# Mutations in a nanobody designed against DNA-deoxyinosine glycosylase

The target was DNA-deoxyinosine glycosylase from Gammaproteobacteria.

Target sequence: MAHVRGFPPISRPDARLLILGSMPSRESLARQQYYAHPRNGFWPILTALLEIDADSYAGRTAQVVRRGVAIWDVLQACYRSGSLDSAIDERSIVANDFPGFYRRHPRIRRVFFNGAKAESVYRRHVLPVLSGRAAGLPLQRLPSTSPAHAGMSLERKTAAWGDILPHLLVPGDDTR

Starting nanobody, numbered sequentially along the chain: EVQLVESGGGLVQAGGSLRLSCVASGISISGKFMAWYRQPPGNERDWVATIHGDLTYYADSVKGRFTVSRDNAKNTLYLQMNSLEPEDTATYYCWDLKGEIWGQGTLVTVSS

Predicted starting complex, target first:
């Protein structure tokens, strides 16, 4: 059982949507990069949907935030006996400061969860401490990009993840 | 230089139909993320529809009435608008995600 801590969000203050995982995998923690496992579908899906043509992690994240996408995880800290969400010790959960985050990102219009665990811990540990506009944000679960979620093809996952497209930041879109 | 030119707007009675066209030059639209937006008089620009590859998405207010499509041979994006309502009155724009390019717009007026 290891104590794990997440890392900061990838975002700009003008973000229009938020994508949440539960907690970084071992590979992601080791590389200090979101979704770093070579077989994780997240980056193949996002680069195809957003037409991102950067080869580096820094280049990909720069283009993601330019499209109005924020990336974070629900959990700030927990104890976990492996890399999988199923190994998280529920009693050890500390959620990230979402009230502060939403205050710094007032333009977020929708929250997407990368998998079921992210949604469940958000509803259990985050929703109860939210108020106002943040408490009313539309929430939607997307199929997990984890290589452990092998029952759905990358093509079908990409189709489902296309639901983020209507919510992207468009230049000139925000005149007030 | 990349240009998008919308056409097909006009005056139509409620319940009518129009097909808008967006002709692209300087870029191929095949397979790309393309969208339709509209700006009602005195209001902000609203999303209408998106096409990306074979995937299509619609705003709730137009779902079932509007259809986005493209013709790769003509390098043209279409918006078929059926069962038009006065609330559909707006200037309609096509938009290219990768190039971050808007067209000039085409006005649609739906009378009651």

All structures and outcomes described here were computed, and none was confirmed by experiment.

## Round 1: Lys98 to Gln

The binder's Lys98, in CDR3, lay against target Glu51 and formed a salt bridge with target Asp53. The predicted effect of Gln on binding was detrimental. The variant could not be placed reliably on the target, perhaps because a neutral amide complements this acidic loop less well than a positive charge does.

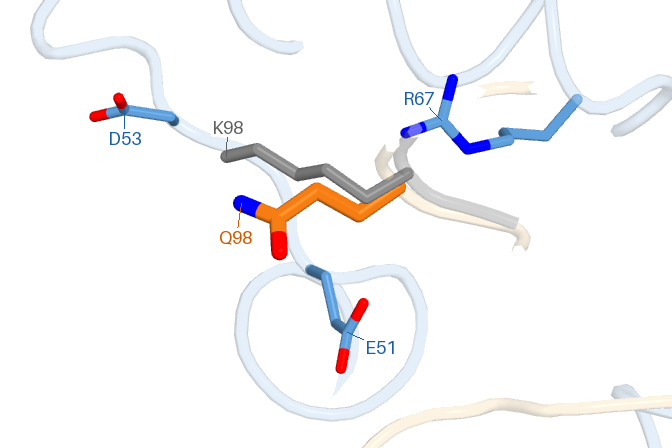
Lys98 to Gln near target Glu51, Asp53 and Arg67, with the old side chain in gray, the new one in orange and target residues in blue. In every panel, a dashed line is a polar contact in that particular model; the text goes by what most predictions agree on, which may be fewer bonds.

## Round 2: Glu100 to Lys

Glu100, also in the binder's CDR3, paired with target Arg67 and touched target Pro171. In comparison to the baseline, the binder carrying Lys showed a predicted loss of affinity. Its position on the target was uncertain, and repulsion between lysine and Arg67 is a plausible cause.

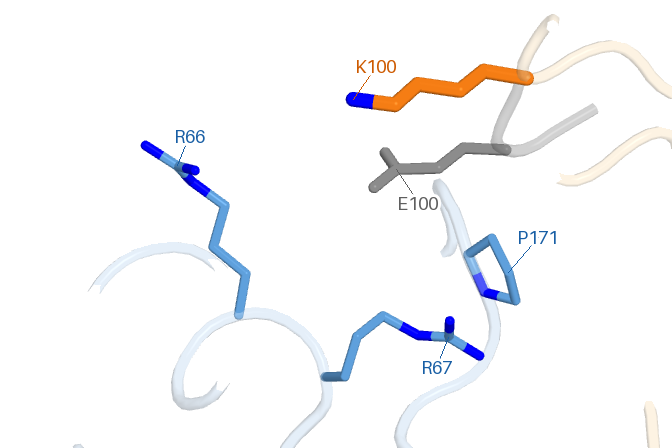
Glu100 to Lys beside target Arg66, Arg67 and Pro171.

## Round 3: Thr50 to Ile

The binder's Thr50, in CDR2, only grazed target Leu165. The Ile variant showed greatly improved binding in the prediction and became the baseline. Isoleucine rested against both Leu165 and Pro166 of the target, although binder Phe33 lost contact with target Leu168. Exchanging a hydroxyl for more hydrocarbon probably buried this nonpolar helical surface more fully.

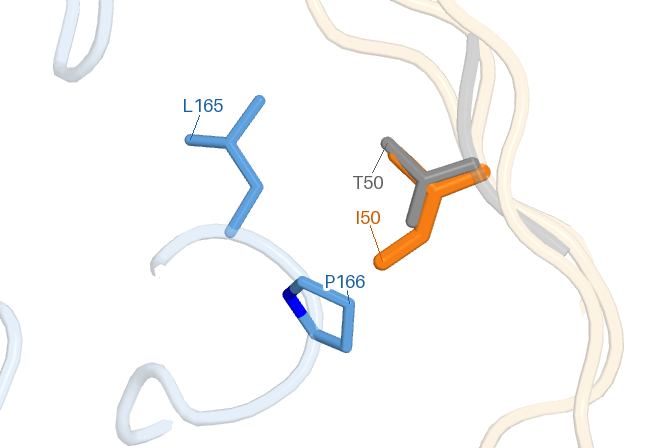
Thr50 to Ile with target Leu165 and Pro166.

## Round 4: Leu97 to Met

In CDR3, binder Leu97 contacted target Leu50, Arg67 and Leu168. The computed effect of Met on binding was about neutral, and Leu was kept. Methionine traded Leu168 for target Glu51 and added a backbone hydrogen bond to Arg67, while binder Trp102 lost its bond to the backbone of target Pro171. These changes may have offset one another.

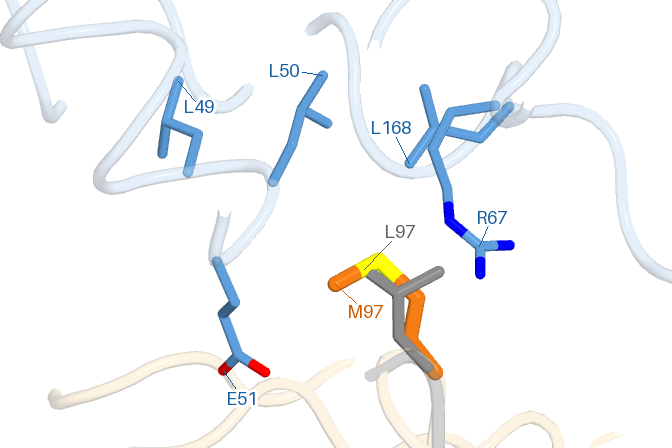
Leu97 to Met among target Leu50, Glu51, Arg67 and Leu168.

## Round 5: Tyr57 to Arg

The binder's Tyr57, in CDR2, covered target Gly162 and Pro166 and hydrogen-bonded to the Gly162 backbone. Relative to the baseline, the binder carrying Arg showed little change in predicted affinity, so Tyr stayed. Arginine bonded to the backbone of target Ala159 and formed a salt bridge with target Asp163, apparently compensating for the lost aromatic packing.

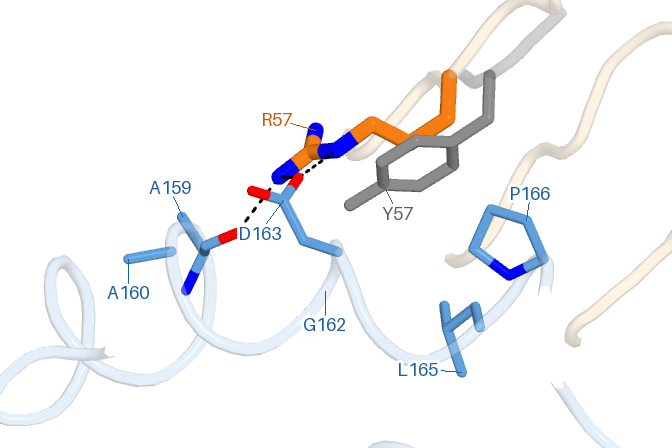
Tyr57 to Arg near target Ala159, Gly162, Asp163 and Pro166.

## Round 6: Ile50 to Lys

Binder Ile50 sat against target Leu165 and Pro166. The Lys variant showed sharply reduced binding in the model, and no dependable arrangement of the complex emerged. Burying a charge against hydrocarbon strips away its water without supplying a partner, which likely explains the loss.

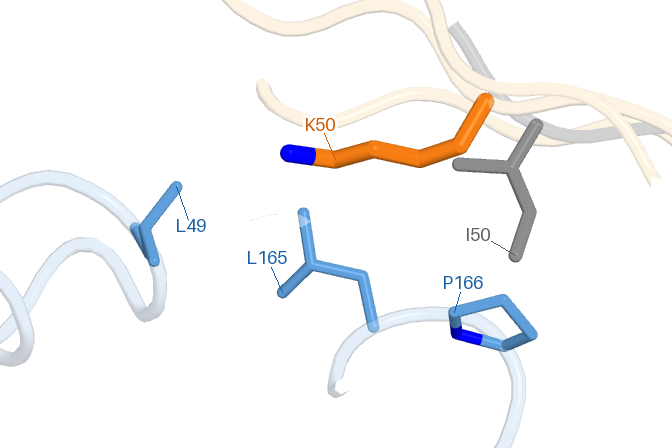
Ile50 to Lys near target Leu49, Leu165 and Pro166.

## Round 7: Lys32 to His

In the baseline, binder Lys32 of CDR1 formed a salt bridge with target Glu51. The effect of His on binding was predicted to be roughly neutral, and Lys remained. Histidine touched Glu51 without the ion pair, and the bridge from binder Lys98 to target Asp53 also disappeared. Neither bridge therefore seemed indispensable in itself.

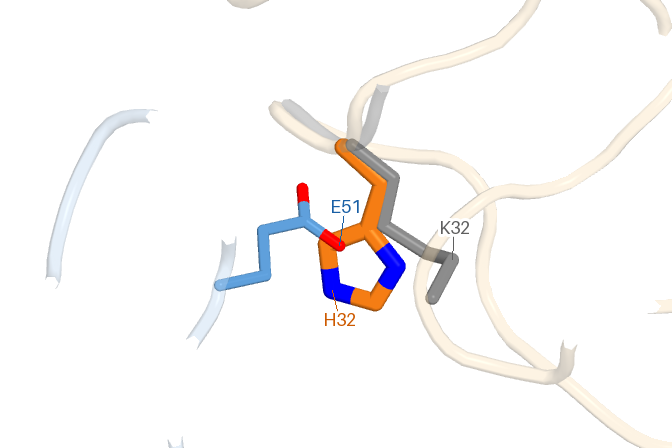
Lys32 to His beside target Glu51.

## Round 8: Phe33 to Trp

The binder's Phe33, in CDR1, leaned on target Leu165 and made a backbone hydrogen bond to target Glu51. Compared with the baseline, the binder carrying Trp showed a large loss of computed affinity. Tryptophan kept these contacts and reached target Leu168, but binder Leu97 lost that residue and binder His52 lost its hydrogen bonds to the backbone of target Ala48 and Leu49. The larger ring probably crowded its neighbors.

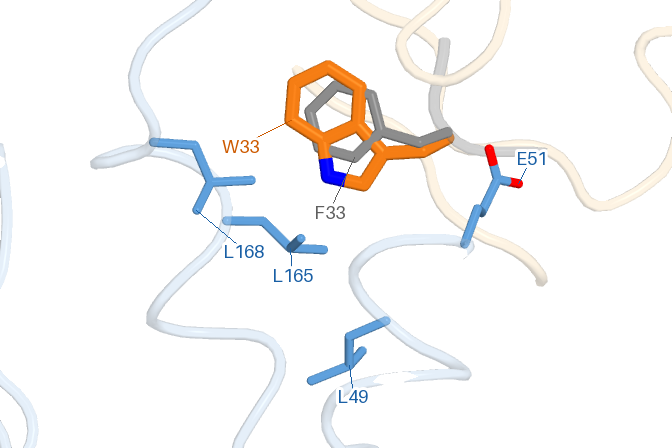
Phe33 to Trp among target Leu49, Glu51, Leu165 and Leu168.

## Round 9: Phe33 to Ile

The same binder residue, with its ring against target Leu165, was next changed to Ile. This variant showed reduced predicted binding. Isoleucine touched target Leu49 and Glu51 but gave up Leu165 and the backbone bond. Binder His52 again lost its hydrogen bonds, which suggests that the shape of phenylalanine helped position it.

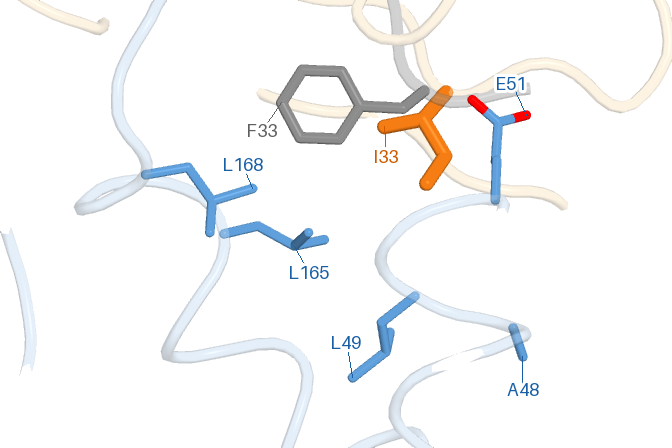
Phe33 to Ile near target Ala48, Leu49, Glu51 and Leu165.

## Round 10: Gly31 to Ser

Binder Gly31, in CDR1, had only marginal contact with target Glu51. The modelled effect of Ser on binding was essentially neutral, and Gly was retained. Serine was equally peripheral, presumably leaving its hydroxyl little to engage.

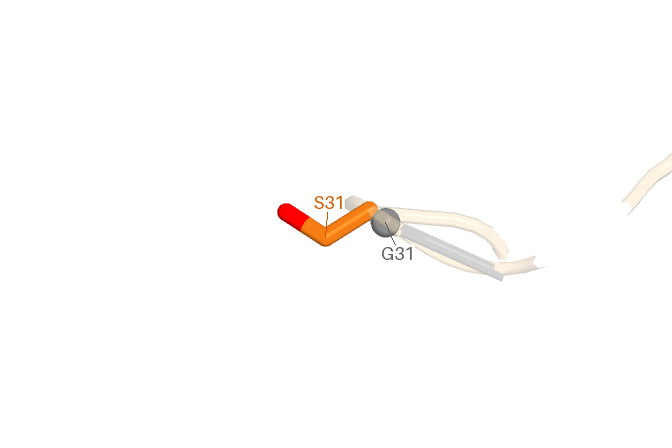
Gly31 to Ser, with no target residue near enough to be drawn.

## Round 11: Ile50 to Asn

Binder Ile50, facing target Leu165 and Pro166, was changed to a polar residue of similar size. In comparison to the baseline, the binder carrying Asn showed a severe loss of predicted affinity and had no well-defined placement. Even an uncharged amide seemed costly on a surface offering it few hydrogen-bond partners.

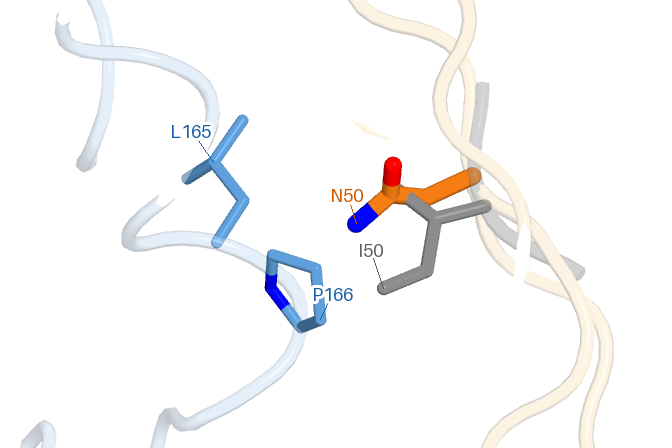
Ile50 to Asn with target Leu165 and Pro166.

## Round 12: Ile50 to Asp

An acid then replaced binder Ile50 opposite the same Leu165 and Pro166 of the target. The Asp variant showed greatly reduced computed binding, and its location on the target was unresolved. Since both charges and a neutral amide had fared poorly, polarity itself was the likely problem.

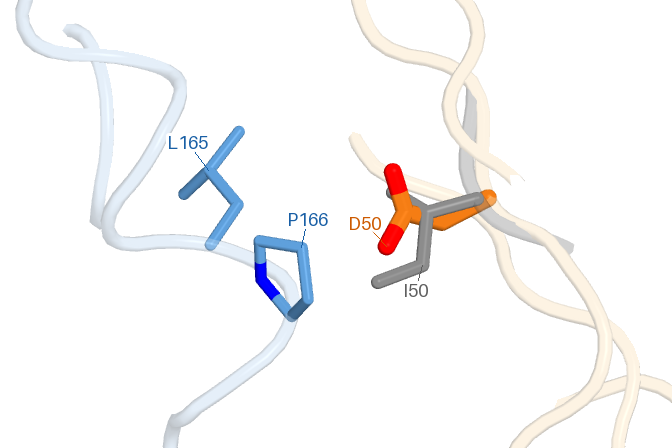
Ile50 to Asp, with the variant laid onto the baseline's pose beside target Leu165 and Pro166.

## Round 13: Leu55 to Gly

The binder's Leu55, in CDR2, rested on Ala159 in a target helix. The predicted effect of Gly on binding was unfavorable. Glycine made no lasting contact with the target, so the loss probably reflected a missing hydrophobic contact, and possibly a looser loop.

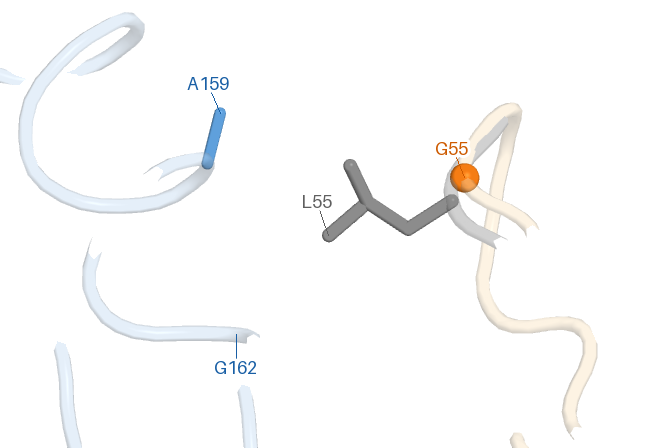
Leu55 to Gly near target Ala159 and Gly162.

## Round 14: Leu55 to Asp

Binder Leu55, the partner of target Ala159, was also changed to Asp. Against the baseline, this binder showed a loss of modelled affinity. Aspartate still touched Ala159, but binder His52 lost its bond to the backbone of target Leu49. Contact alone appeared insufficient, as a carboxylate is a poor match for a methyl group.

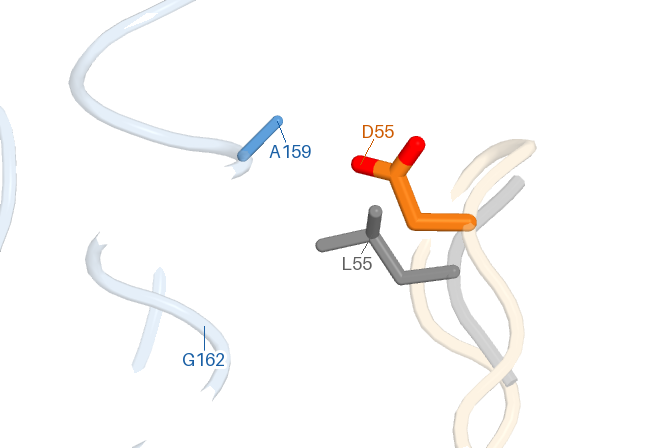
Leu55 to Asp near target Ala159 and Gly162.

## Round 15: Leu97 to Ala

Binder Leu97 still lay against target Leu50, Arg67 and Leu168. The Ala variant showed improved binding in the prediction and became the baseline. Alanine only brushed target Glu51 and Arg67, while binder Phe33 gained packing with Glu51 and target Leu168. Binder Asp96 no longer sat close to the like charge of Glu51, and the bridge from binder Glu100 to Arg67 was lost.

The small side chain may have let Phe33 settle more closely. Relief of the repulsion was unlikely to be the whole reason, because it also occurred with Met97, without a predicted gain.

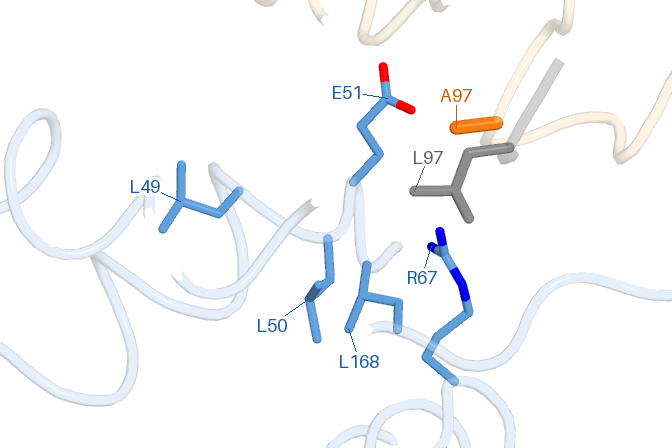
Leu97 to Ala among target Leu50, Glu51, Arg67 and Leu168.

## Round 16: Ile50 to Thr

With Ala97 in place, binder Ile50, still against target Leu165 and Pro166, was returned to Thr. The computed effect on binding was detrimental. Threonine again made only slight contact with Leu165, suggesting that fuller hydrophobic coverage mattered in this background too.

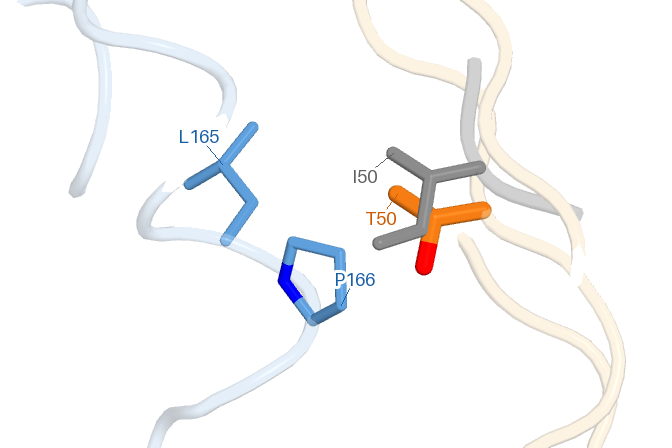
Ile50 to Thr with target Leu165 and Pro166.

## Round 17: Ile50 to Leu

Binder Ile50, in contact with target Leu165 and Pro166, was exchanged for its isomer. In comparison to the baseline, the binder carrying Leu showed a predicted gain in affinity and was carried forward. Leucine kept both contacts and added target Leu169, which binder Phe33 and Trp47 now also touched. Binder Arg45 gained a backbone-to-backbone hydrogen bond with target Gly172.

Some contacts lapsed, including those of binder Phe33 with target Leu168 and binder Trp95 with target Val170. Leucine branches farther from the backbone than isoleucine, which may have allowed a hydrophobic cluster to close around Leu169.

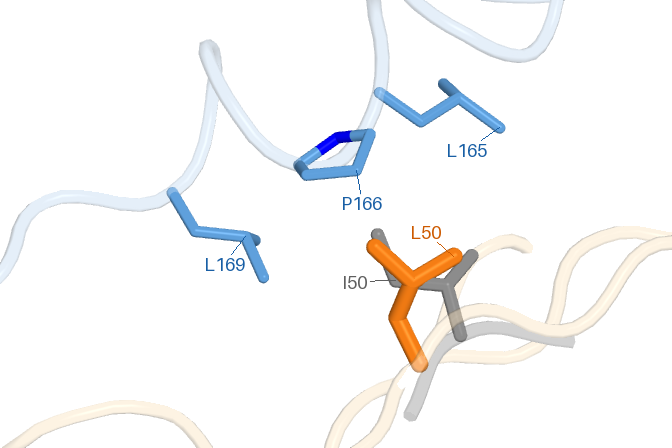
Ile50 to Leu with target Leu165, Pro166 and Leu169.

## Round 18: His52 to Tyr

The binder's His52, in CDR2, touched target Leu49 and Leu165 and hydrogen-bonded to the backbone of target Ala48 and Leu49. The Tyr variant showed reduced predicted binding. Tyrosine added packing against Ala48 but lost the bond to Leu49. The compact imidazole probably matched the spacing of these backbone groups better.

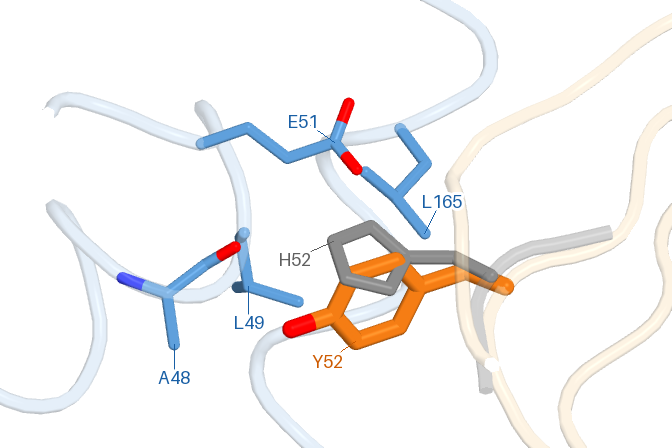
His52 to Tyr near target Ala48, Leu49, Glu51 and Leu165.

## The final design

The best design came from round 17 and differed from the start by Thr50 to Leu and Leu97 to Ala. It was predicted to bind far better, with a confidently modelled interface.

Final sequence: EVQLVESGGGLVQAGGSLRLSCVASGISISGKFMAWYRQPPGNERDWVALIHGDLTYYADSVKGRFTVSRDNAKNTLYLQMNSLEPEDTATYYCWDAKGEIWGQGTLVTVSS

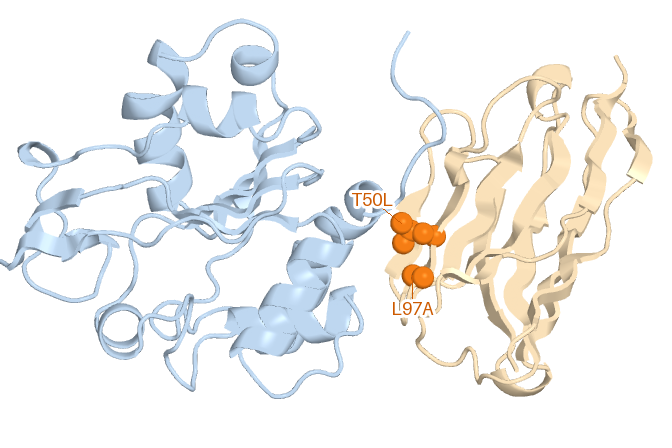
The final complex, with the target in pale blue, the binder in pale orange and the side chains that differ from the start as orange spheres.

## What the target wants from a binder

The predictions favored a close-fitting hydrophobic cover over target Leu165, Pro166 and Leu169. On the binder, this meant Leu at position 50 and Phe at 33, accompanied by Trp47 and Trp95, which were not varied. His52 suited the backbone of target Ala48 and Leu49, and nonpolar Leu55 suited target Ala159. Binder position 57 accepted Tyr or Arg, and 97 did best with a small side chain. Lys98 was preferred to Gln beside the target's acidic loop, while binder positions 31 and 32 tolerated the changes tried.

The predictions argued most strongly against polar or charged residues at binder position 50 and a larger ring at 33. They also disfavored Ile at 33, Tyr at 52, Gly or Asp at 55, and Lys at 100, near target Arg67.